Engineer: How does a helical minibinder grip a site that mixes positive charges, exposed aromatic rings and bare loop backbone? The target is the eukaryotic large ribosomal subunit protein eL30.

Target sequence: MKQKRKTMESINSRLQLVMKSGKYVLGLKETLKVLRQGKAKLIIIANNTPALRKSEIEYYAMLAKTGVHHYSGNNIELGTACGKYFRVCTLAITDPGDSDIIRSMPAEDKGEAK

Starting binder: SRLEIIEAQLKRLYKRMDELEEQIFGKGRRVEEIEGDPGLRREERRLKREIHALDEEHYIVAQAIKRKTAEKNQ

A model of the two together, with the target as the first chain:
Amino acid sequence: MKQKRKTMESINSRLQLVMKSGKYVLGLKETLKVLRQGKAKLIIIANNTPALRKSEIEYYAMLAKTGVHHYSGNNIELGTACGKYFRVCTLAITDPGDSDIIRSMPAEDKGEAK
Amino acid sequence: SRLEIIEAQLKRLYKRMDELEEQIFGKGRRVEEIEGDPGLRREERRLKREIHALDEEHYIVAQAIKRKTAEKNQ
């Protein structure tokens, strides 16, 4: 399936649907927890996340074979995309619900090579 | 040594950032539970003010981490 209309607005719409119909956690502590439990389906990291935190998340996601998407916006934009009025650096999707956000990711962001 | 001091400062900053995130997200969940309830509008407004203050501190801490990280790499 080709994502010719995939833009920040497109991923934002898919994210909003996760927020309404799916399951997720916000922040480092809960993200690492769901990664260790094998419940994380996709991790999203804002582009202004501190480097050490980003590396830590990537490391645990690699061990869990969970994809990481580096969101093109900062933590304000990601927070807004999640329907929040506060900044969000990191979230983990555990159940996409009605959203095709995981299926719509490039292979690079799914934690597997094509 | 100076590097040990910088690393200790970074550890405290990251710990504070984690604490702030837990508070913001916990209060945010509470707001979502009570929003739309006319009897709890005062609590909703208070929580939003507290989240705003915590979110501002989170930004300040994140900027301090950025500066201290650059200092470590000199």

Analyst: It needs both nonpolar packing and well-placed polar groups, here supplied by two helices. Every complex we discuss is a model, and every outcome is predicted rather than measured.

Engineer: Binder Ile51 rests against target Tyr85 and Phe86. What does p.Ile51Val do?

Analyst: Computed binding is about level, and Ile51 stays. Valine reaches both rings, so the extra carbon seems dispensable.

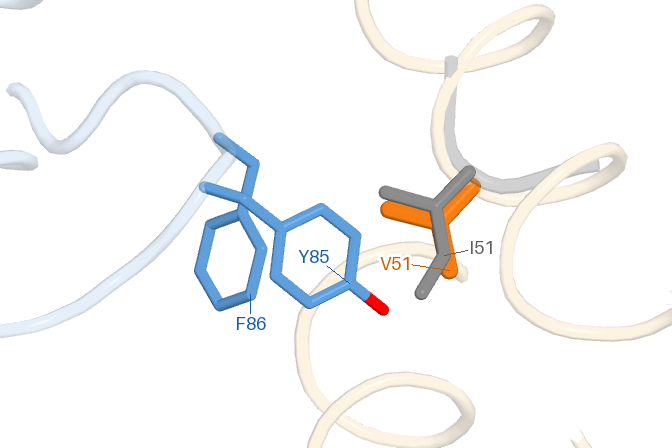
The replacement p.Ile51Val beside target Tyr85 and Phe86, with the old side chain gray, the new one orange and target residues blue. In every panel, a dashed line is a polar contact in that particular model; a bond that most other predictions lack is treated as absent in the text.

Engineer: And p.Phe25Leu/p.Tyr59Gly? The phenylalanine covers target Leu26, Gly27 and Phe86, while the tyrosine meets target Arg87.

Analyst: Computed binding goes up, making this the best design so far. Leu25 keeps target Leu26 and Phe86, Gly59 hardly reaches the arginine, and binder Glu21 gains target Gly27. Less bulk may let the helices settle, though either replacement could be responsible.

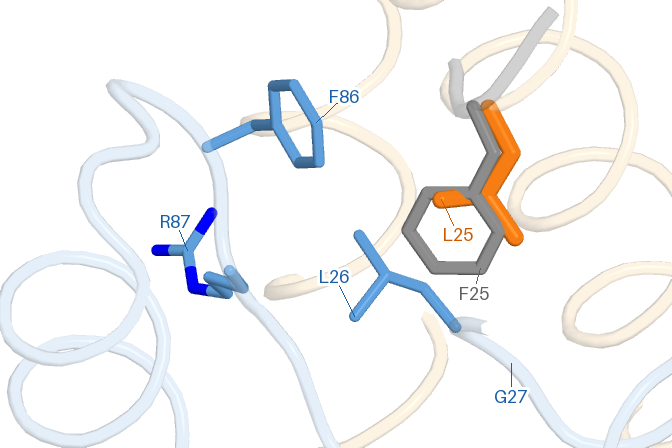
Binder p.Phe25Leu among target Leu26, Gly27, Phe86 and Arg87.

Engineer: Binder Tyr14 touches target Pro50, Leu52 and Arg53. Glu21, besides meeting target Gly27, hydrogen-bonds to the target's Leu28 backbone. What about p.Tyr14Leu/p.Glu21Tyr?

Analyst: That is expected to hurt badly. Leu14 retains only the proline, and Tyr21 bonds to the backbone of target Arg87 instead. Lost packing and the displaced bond may both contribute.

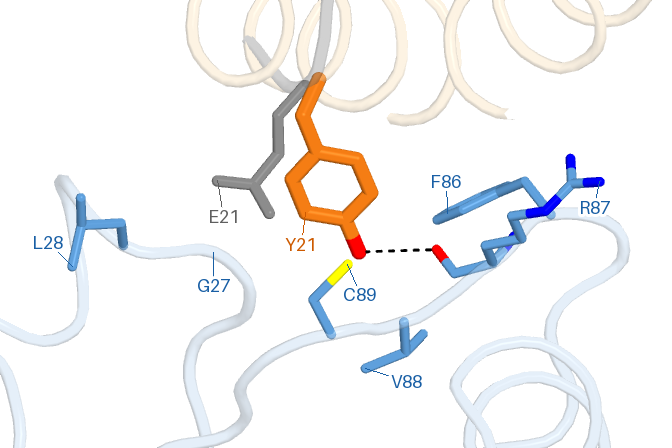
Binder p.Glu21Tyr near target Gly27, Leu28 and Arg87.

Engineer: Binder Asp55 lies against target Phe86 and Arg87, with a salt bridge and backbone hydrogen bonds to the latter. How does p.Asp55Trp fare?

Analyst: Computed binding goes down. Tryptophan reaches target Cys89 but makes none of those bonds, and binder Leu25 loses target Phe86. Its bulk probably disturbs the neighboring fit.

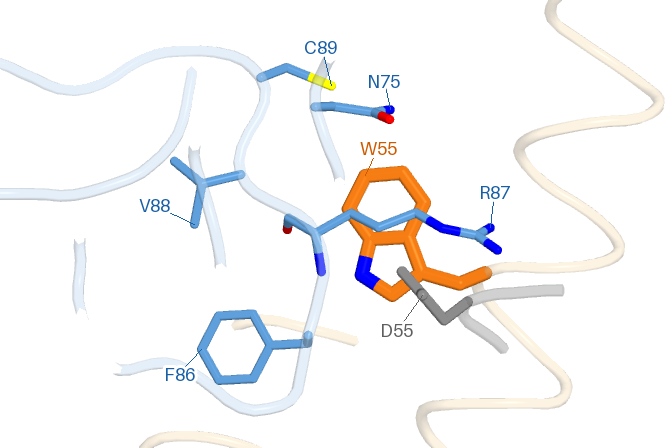
Binder p.Asp55Trp beside target Phe86, Arg87 and Cys89.

Engineer: What about p.Ile24Leu/p.Asp55Trp, which also changes an isoleucine touching target Phe86?

Analyst: Computed binding falls far below the best design so far. Leu24 has no stable contact, and binder positions 51 and 55 also lose target Phe86, suggesting that the packing around this ring comes apart.

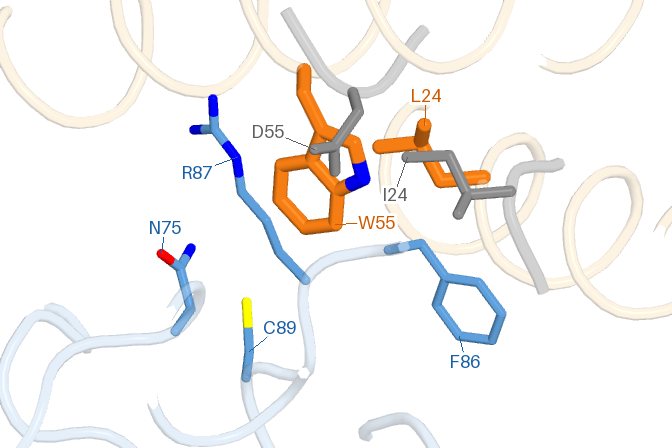
Binder p.Ile24Leu/p.Asp55Trp with target Phe86, Arg87 and Cys89.

Engineer: And p.Asp55Thr, at that same arginine-binding aspartate?

Analyst: It is expected to make little difference, so Asp55 stays. Threonine touches target Arg87 without the polar bonds, which suggests they are not indispensable.

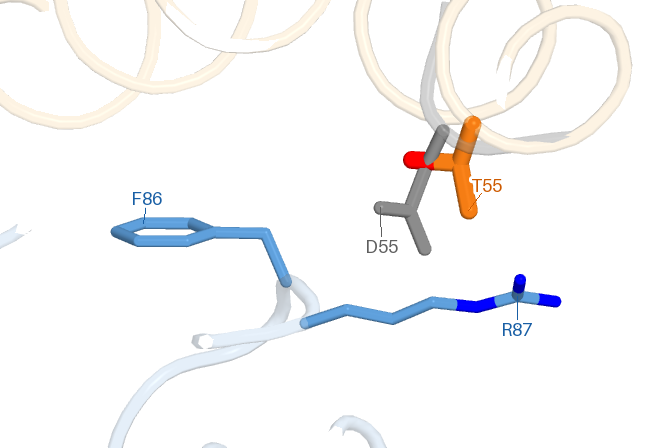
Binder p.Asp55Thr next to target Phe86 and Arg87.

Engineer: Binder Asp18 forms a salt bridge with target Arg53, while Thr69 has no lasting partner. What follows from p.Asp18Asn/p.Thr69Glu?

Analyst: The pair is expected to help, and both carry forward. Asn18 hydrogen-bonds to that arginine, which gains a salt bridge with binder Glu21. Glu69 bonds to the backbone of target Ala51 and Leu52, and binder Tyr14 to that of Leu52. A carboxylate suits the exposed amides where a helix begins, though the credit may be shared.

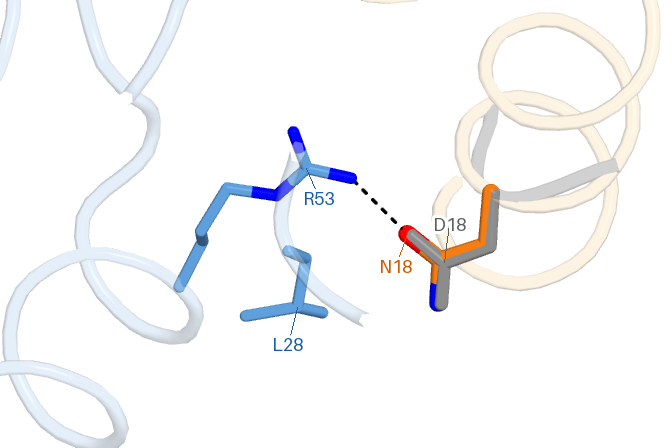
Binder p.Asp18Asn near target Leu28 and Arg53.

Engineer: Binder Arg49 makes no consistent target contact. Does p.Arg49Lys matter?

Analyst: Computed binding holds steady, and arginine remains. Lysine keeps the charge and likewise finds no partner.

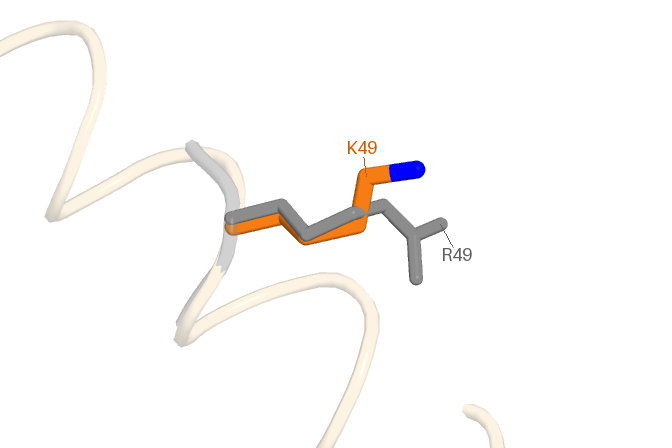
Binder p.Arg49Lys, with no target residue close enough to draw.

Engineer: What about p.Glu69Val, where the glutamate bonds to target Ala51 and Leu52?

Analyst: That is expected to hurt. Valine makes no lasting contact, and binder Ile65 loses target Pro50. A nonpolar branch seems poorly suited to this exposed backbone.

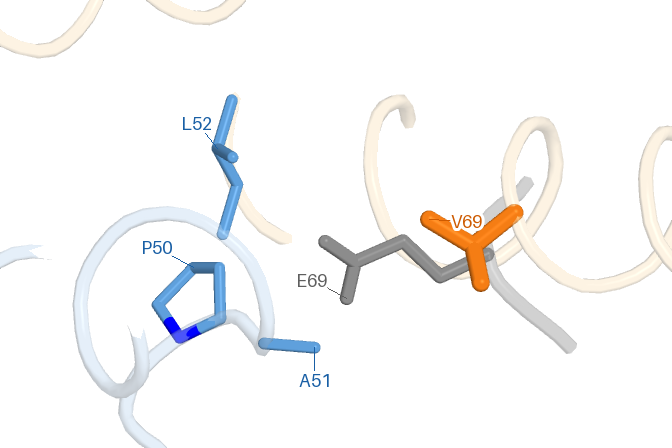
Binder p.Glu69Val beside target Pro50, Ala51 and Leu52.

Engineer: Take p.Tyr14Met/p.Glu21Asp. The tyrosine engages the target from Pro50 to Leu52, and the glutamate meets target Gly27, Leu28 and Arg53.

Analyst: Computed binding drops sharply. Met14 keeps only the proline, and Asp21 only the salt bridge. Both give up hydrogen bonds to target backbone, so preserving charge appears insufficient.

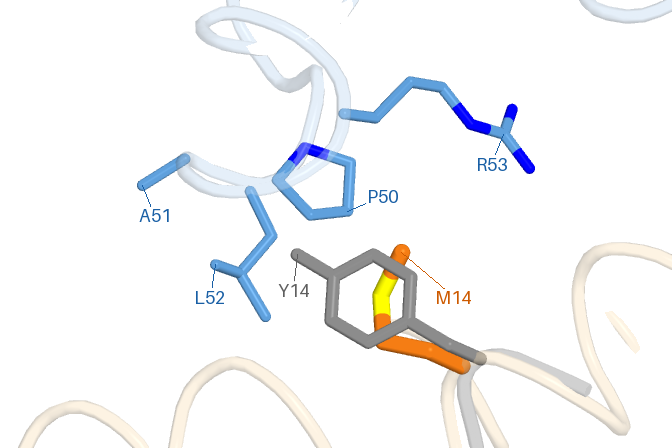
Binder p.Tyr14Met with target Pro50, Ala51, Leu52 and Arg53.

Engineer: And p.Leu25His/p.Glu69Gln, changing the leucine against target Leu26 and Phe86 and the glutamate at target Ala51 and Leu52?

Analyst: This variant lowers computed binding. His25 keeps its packing and adds a bond to the target's Leu26 backbone, while Gln69 disengages. That loss, or burying a polar ring, could explain it.

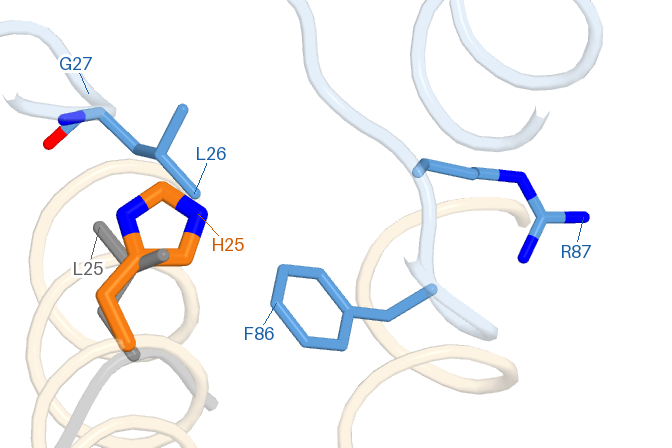
Binder p.Leu25His among target Leu26, Gly27 and Phe86.

Engineer: Binder His58 only grazes target Asn75 and Arg87. What does p.His58Phe do?

Analyst: Computed binding rises, and this becomes the best design so far. Phe58 lies against target Arg87 and Cys89, and binder Lys66 gains target Asn48. The more hydrophobic ring probably covers the cysteine and the arginine's carbon chain better.

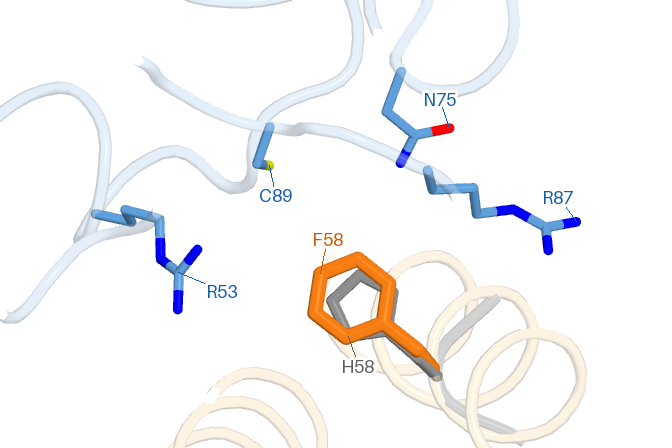
Binder p.His58Phe near target Asn75, Arg87 and Cys89.

Engineer: Then p.Glu56Asp/p.Phe58Gln, replacing that ring and a glutamate that just brushes target Arg87?

Analyst: Together they are expected to hurt. The binder sits differently, with Asp56 forming a salt bridge to target Lys29 and Gln58 making only glancing contacts. Losing the ring may permit the shift.

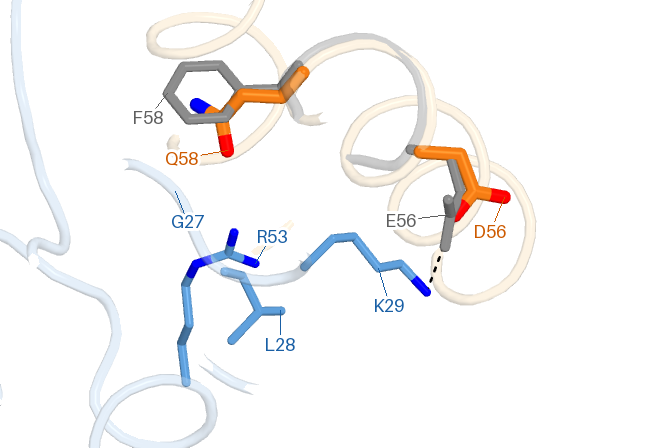
Binder p.Glu56Asp/p.Phe58Gln near target Gly27, Leu28, Lys29 and Arg53, with the old binder overlaid on the new pose.

Engineer: Binder Tyr14 and Glu69 both touch target Pro50 and bond to the adjoining backbone. How about p.Tyr14His/p.Glu69Asp?

Analyst: Computed binding is essentially unchanged, and neither is adopted. His14 touches target Leu52, Asp69 scarcely reaches target Ala51, and their backbone bonds disappear. The contacts don't explain this tolerance.

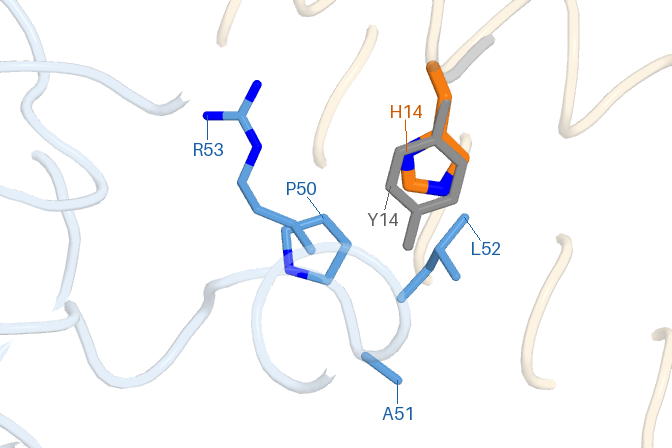
Binder p.Tyr14His beside target Pro50, Ala51 and Leu52.

Engineer: And p.Tyr14Leu/p.Ile51Phe, changing that tyrosine and the isoleucine against target Tyr85 and Phe86?

Analyst: It is expected to hurt greatly. The binder cannot be placed reliably, so its contacts are unknown. Losing one ring or crowding in another might be the cause.

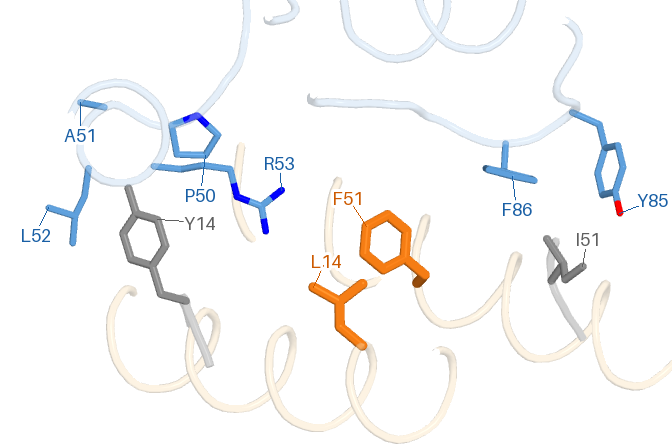
Binder p.Tyr14Leu/p.Ile51Phe overlaid on the earlier pose, near target Pro50, Leu52, Tyr85 and Phe86.

Engineer: Binder Asp55 pairs with target Arg87, and Lys66 leans on target Asn48 and Pro50. What about p.Asp55Asn/p.Lys66Phe?

Analyst: Computed binding goes down steeply. Both keep their packing, but the salt bridge goes, and binder Glu69 loses target Pro50 and its bond to target Ala51. Since threonine is tolerated at 55, the missing charge alone is an unlikely explanation.

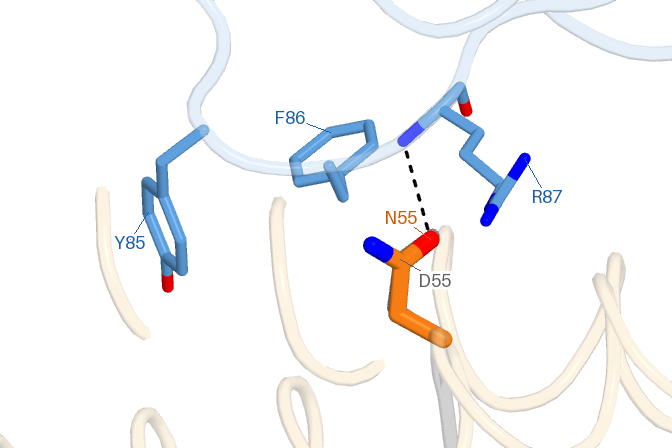
Binder p.Asp55Asn with target Tyr85, Phe86 and Arg87.

Engineer: What does p.Glu21Asn do to the glutamate linking target Gly27, Leu28 and Arg53?

Analyst: It brings a large fall in computed binding. Asn21 loses both the backbone bond and the salt bridge, and binder Met17 and Lys66 shed contacts too. Glutamate's reach and charge probably both matter.

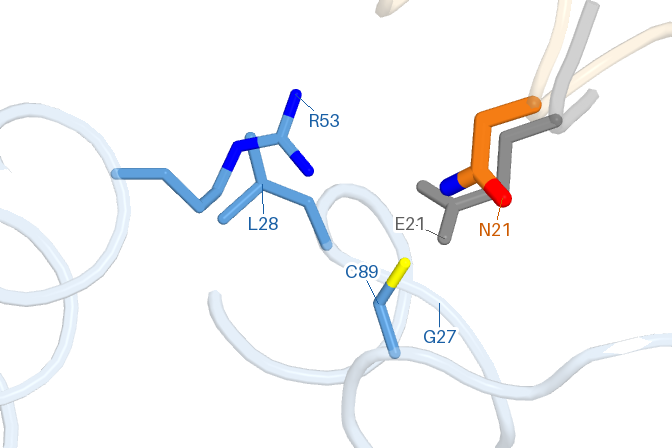
Binder p.Glu21Asn near target Gly27, Leu28 and Arg53.

Engineer: Consider p.Glu44Arg/p.Gly59Tyr. The glutamate has no regular partner, and the glycine skims target Arg87.

Analyst: Computed binding declines. Arg44 stays unengaged, while Tyr59 meets target Arg87 and binder Phe58 loses it. The rings may compete, although the charge reversal could contribute.

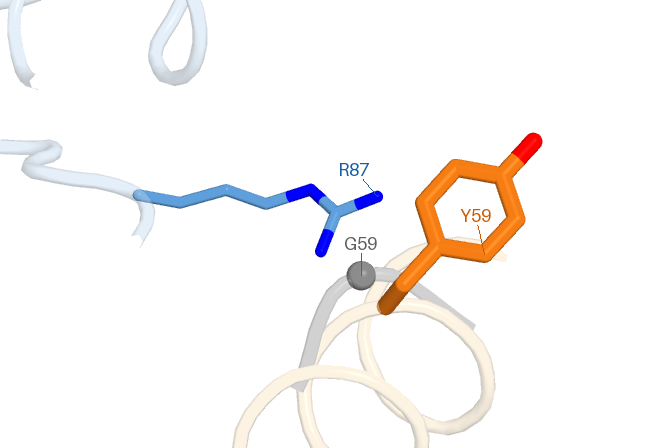
Binder p.Gly59Tyr beside target Arg87.

Engineer: And p.Glu21Ile/p.Gly28Leu? That changes the glutamate bonded to target Leu28 and Arg53, and a glycine faintly touching target Tyr85.

Analyst: This is expected to hurt severely, and no dependable arrangement emerges. Isoleucine cannot supply glutamate's polar bonds, and replacing glycine may strain the binder's backbone.

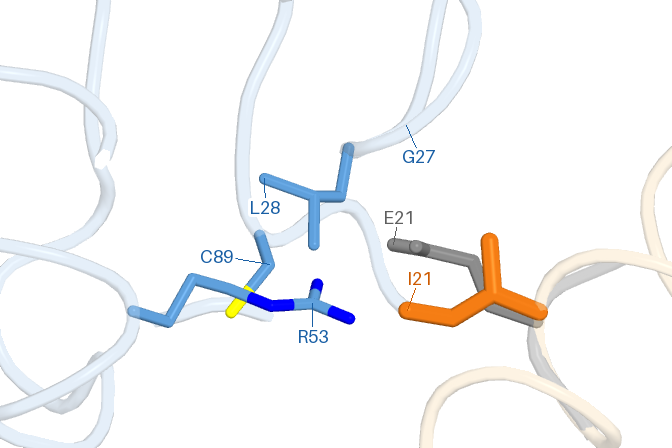
Binder p.Glu21Ile overlaid on the earlier pose, near target Gly27, Leu28 and Arg53.

Engineer: Which design is best overall?

Analyst: The one carrying p.Asp18Asn/p.Phe25Leu/p.His58Phe/p.Tyr59Gly/p.Thr69Glu. Its computed binding is far above the start, and its interface is confidently predicted.

Final binder: SRLEIIEAQLKRLYKRMNELEEQILGKGRRVEEIEGDPGLRREERRLKREIHALDEEFGIVAQAIKRKEAEKNQ

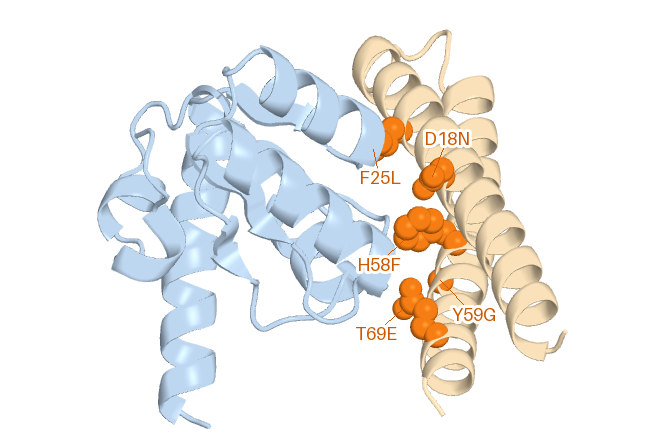
The whole final complex, with the target pale blue, the binder pale orange and side chains that differ from the start as orange spheres.

Engineer: So what does this target want from a binder?

Analyst: The predictions favor glutamate at binder position 21, spanning the target's Leu28 backbone and Arg53, and phenylalanine at 58 against target Arg87 and Cys89. Aliphatic side chains at 24, 25 and 51 surround target Phe86. Leucine at 25 with glycine at 59 is favored as a pair, as is asparagine at 18 with glutamate at 69.

Near target Pro50 to Leu52, they favor a polar aromatic at 14 and an acid at 69. Position 55 takes a compact aspartate or threonine. They argue against shortening or neutralizing 21, tryptophan at 55 and valine at 69, and, from paired replacements only, against removing the ring at 14 or restoring one at 59.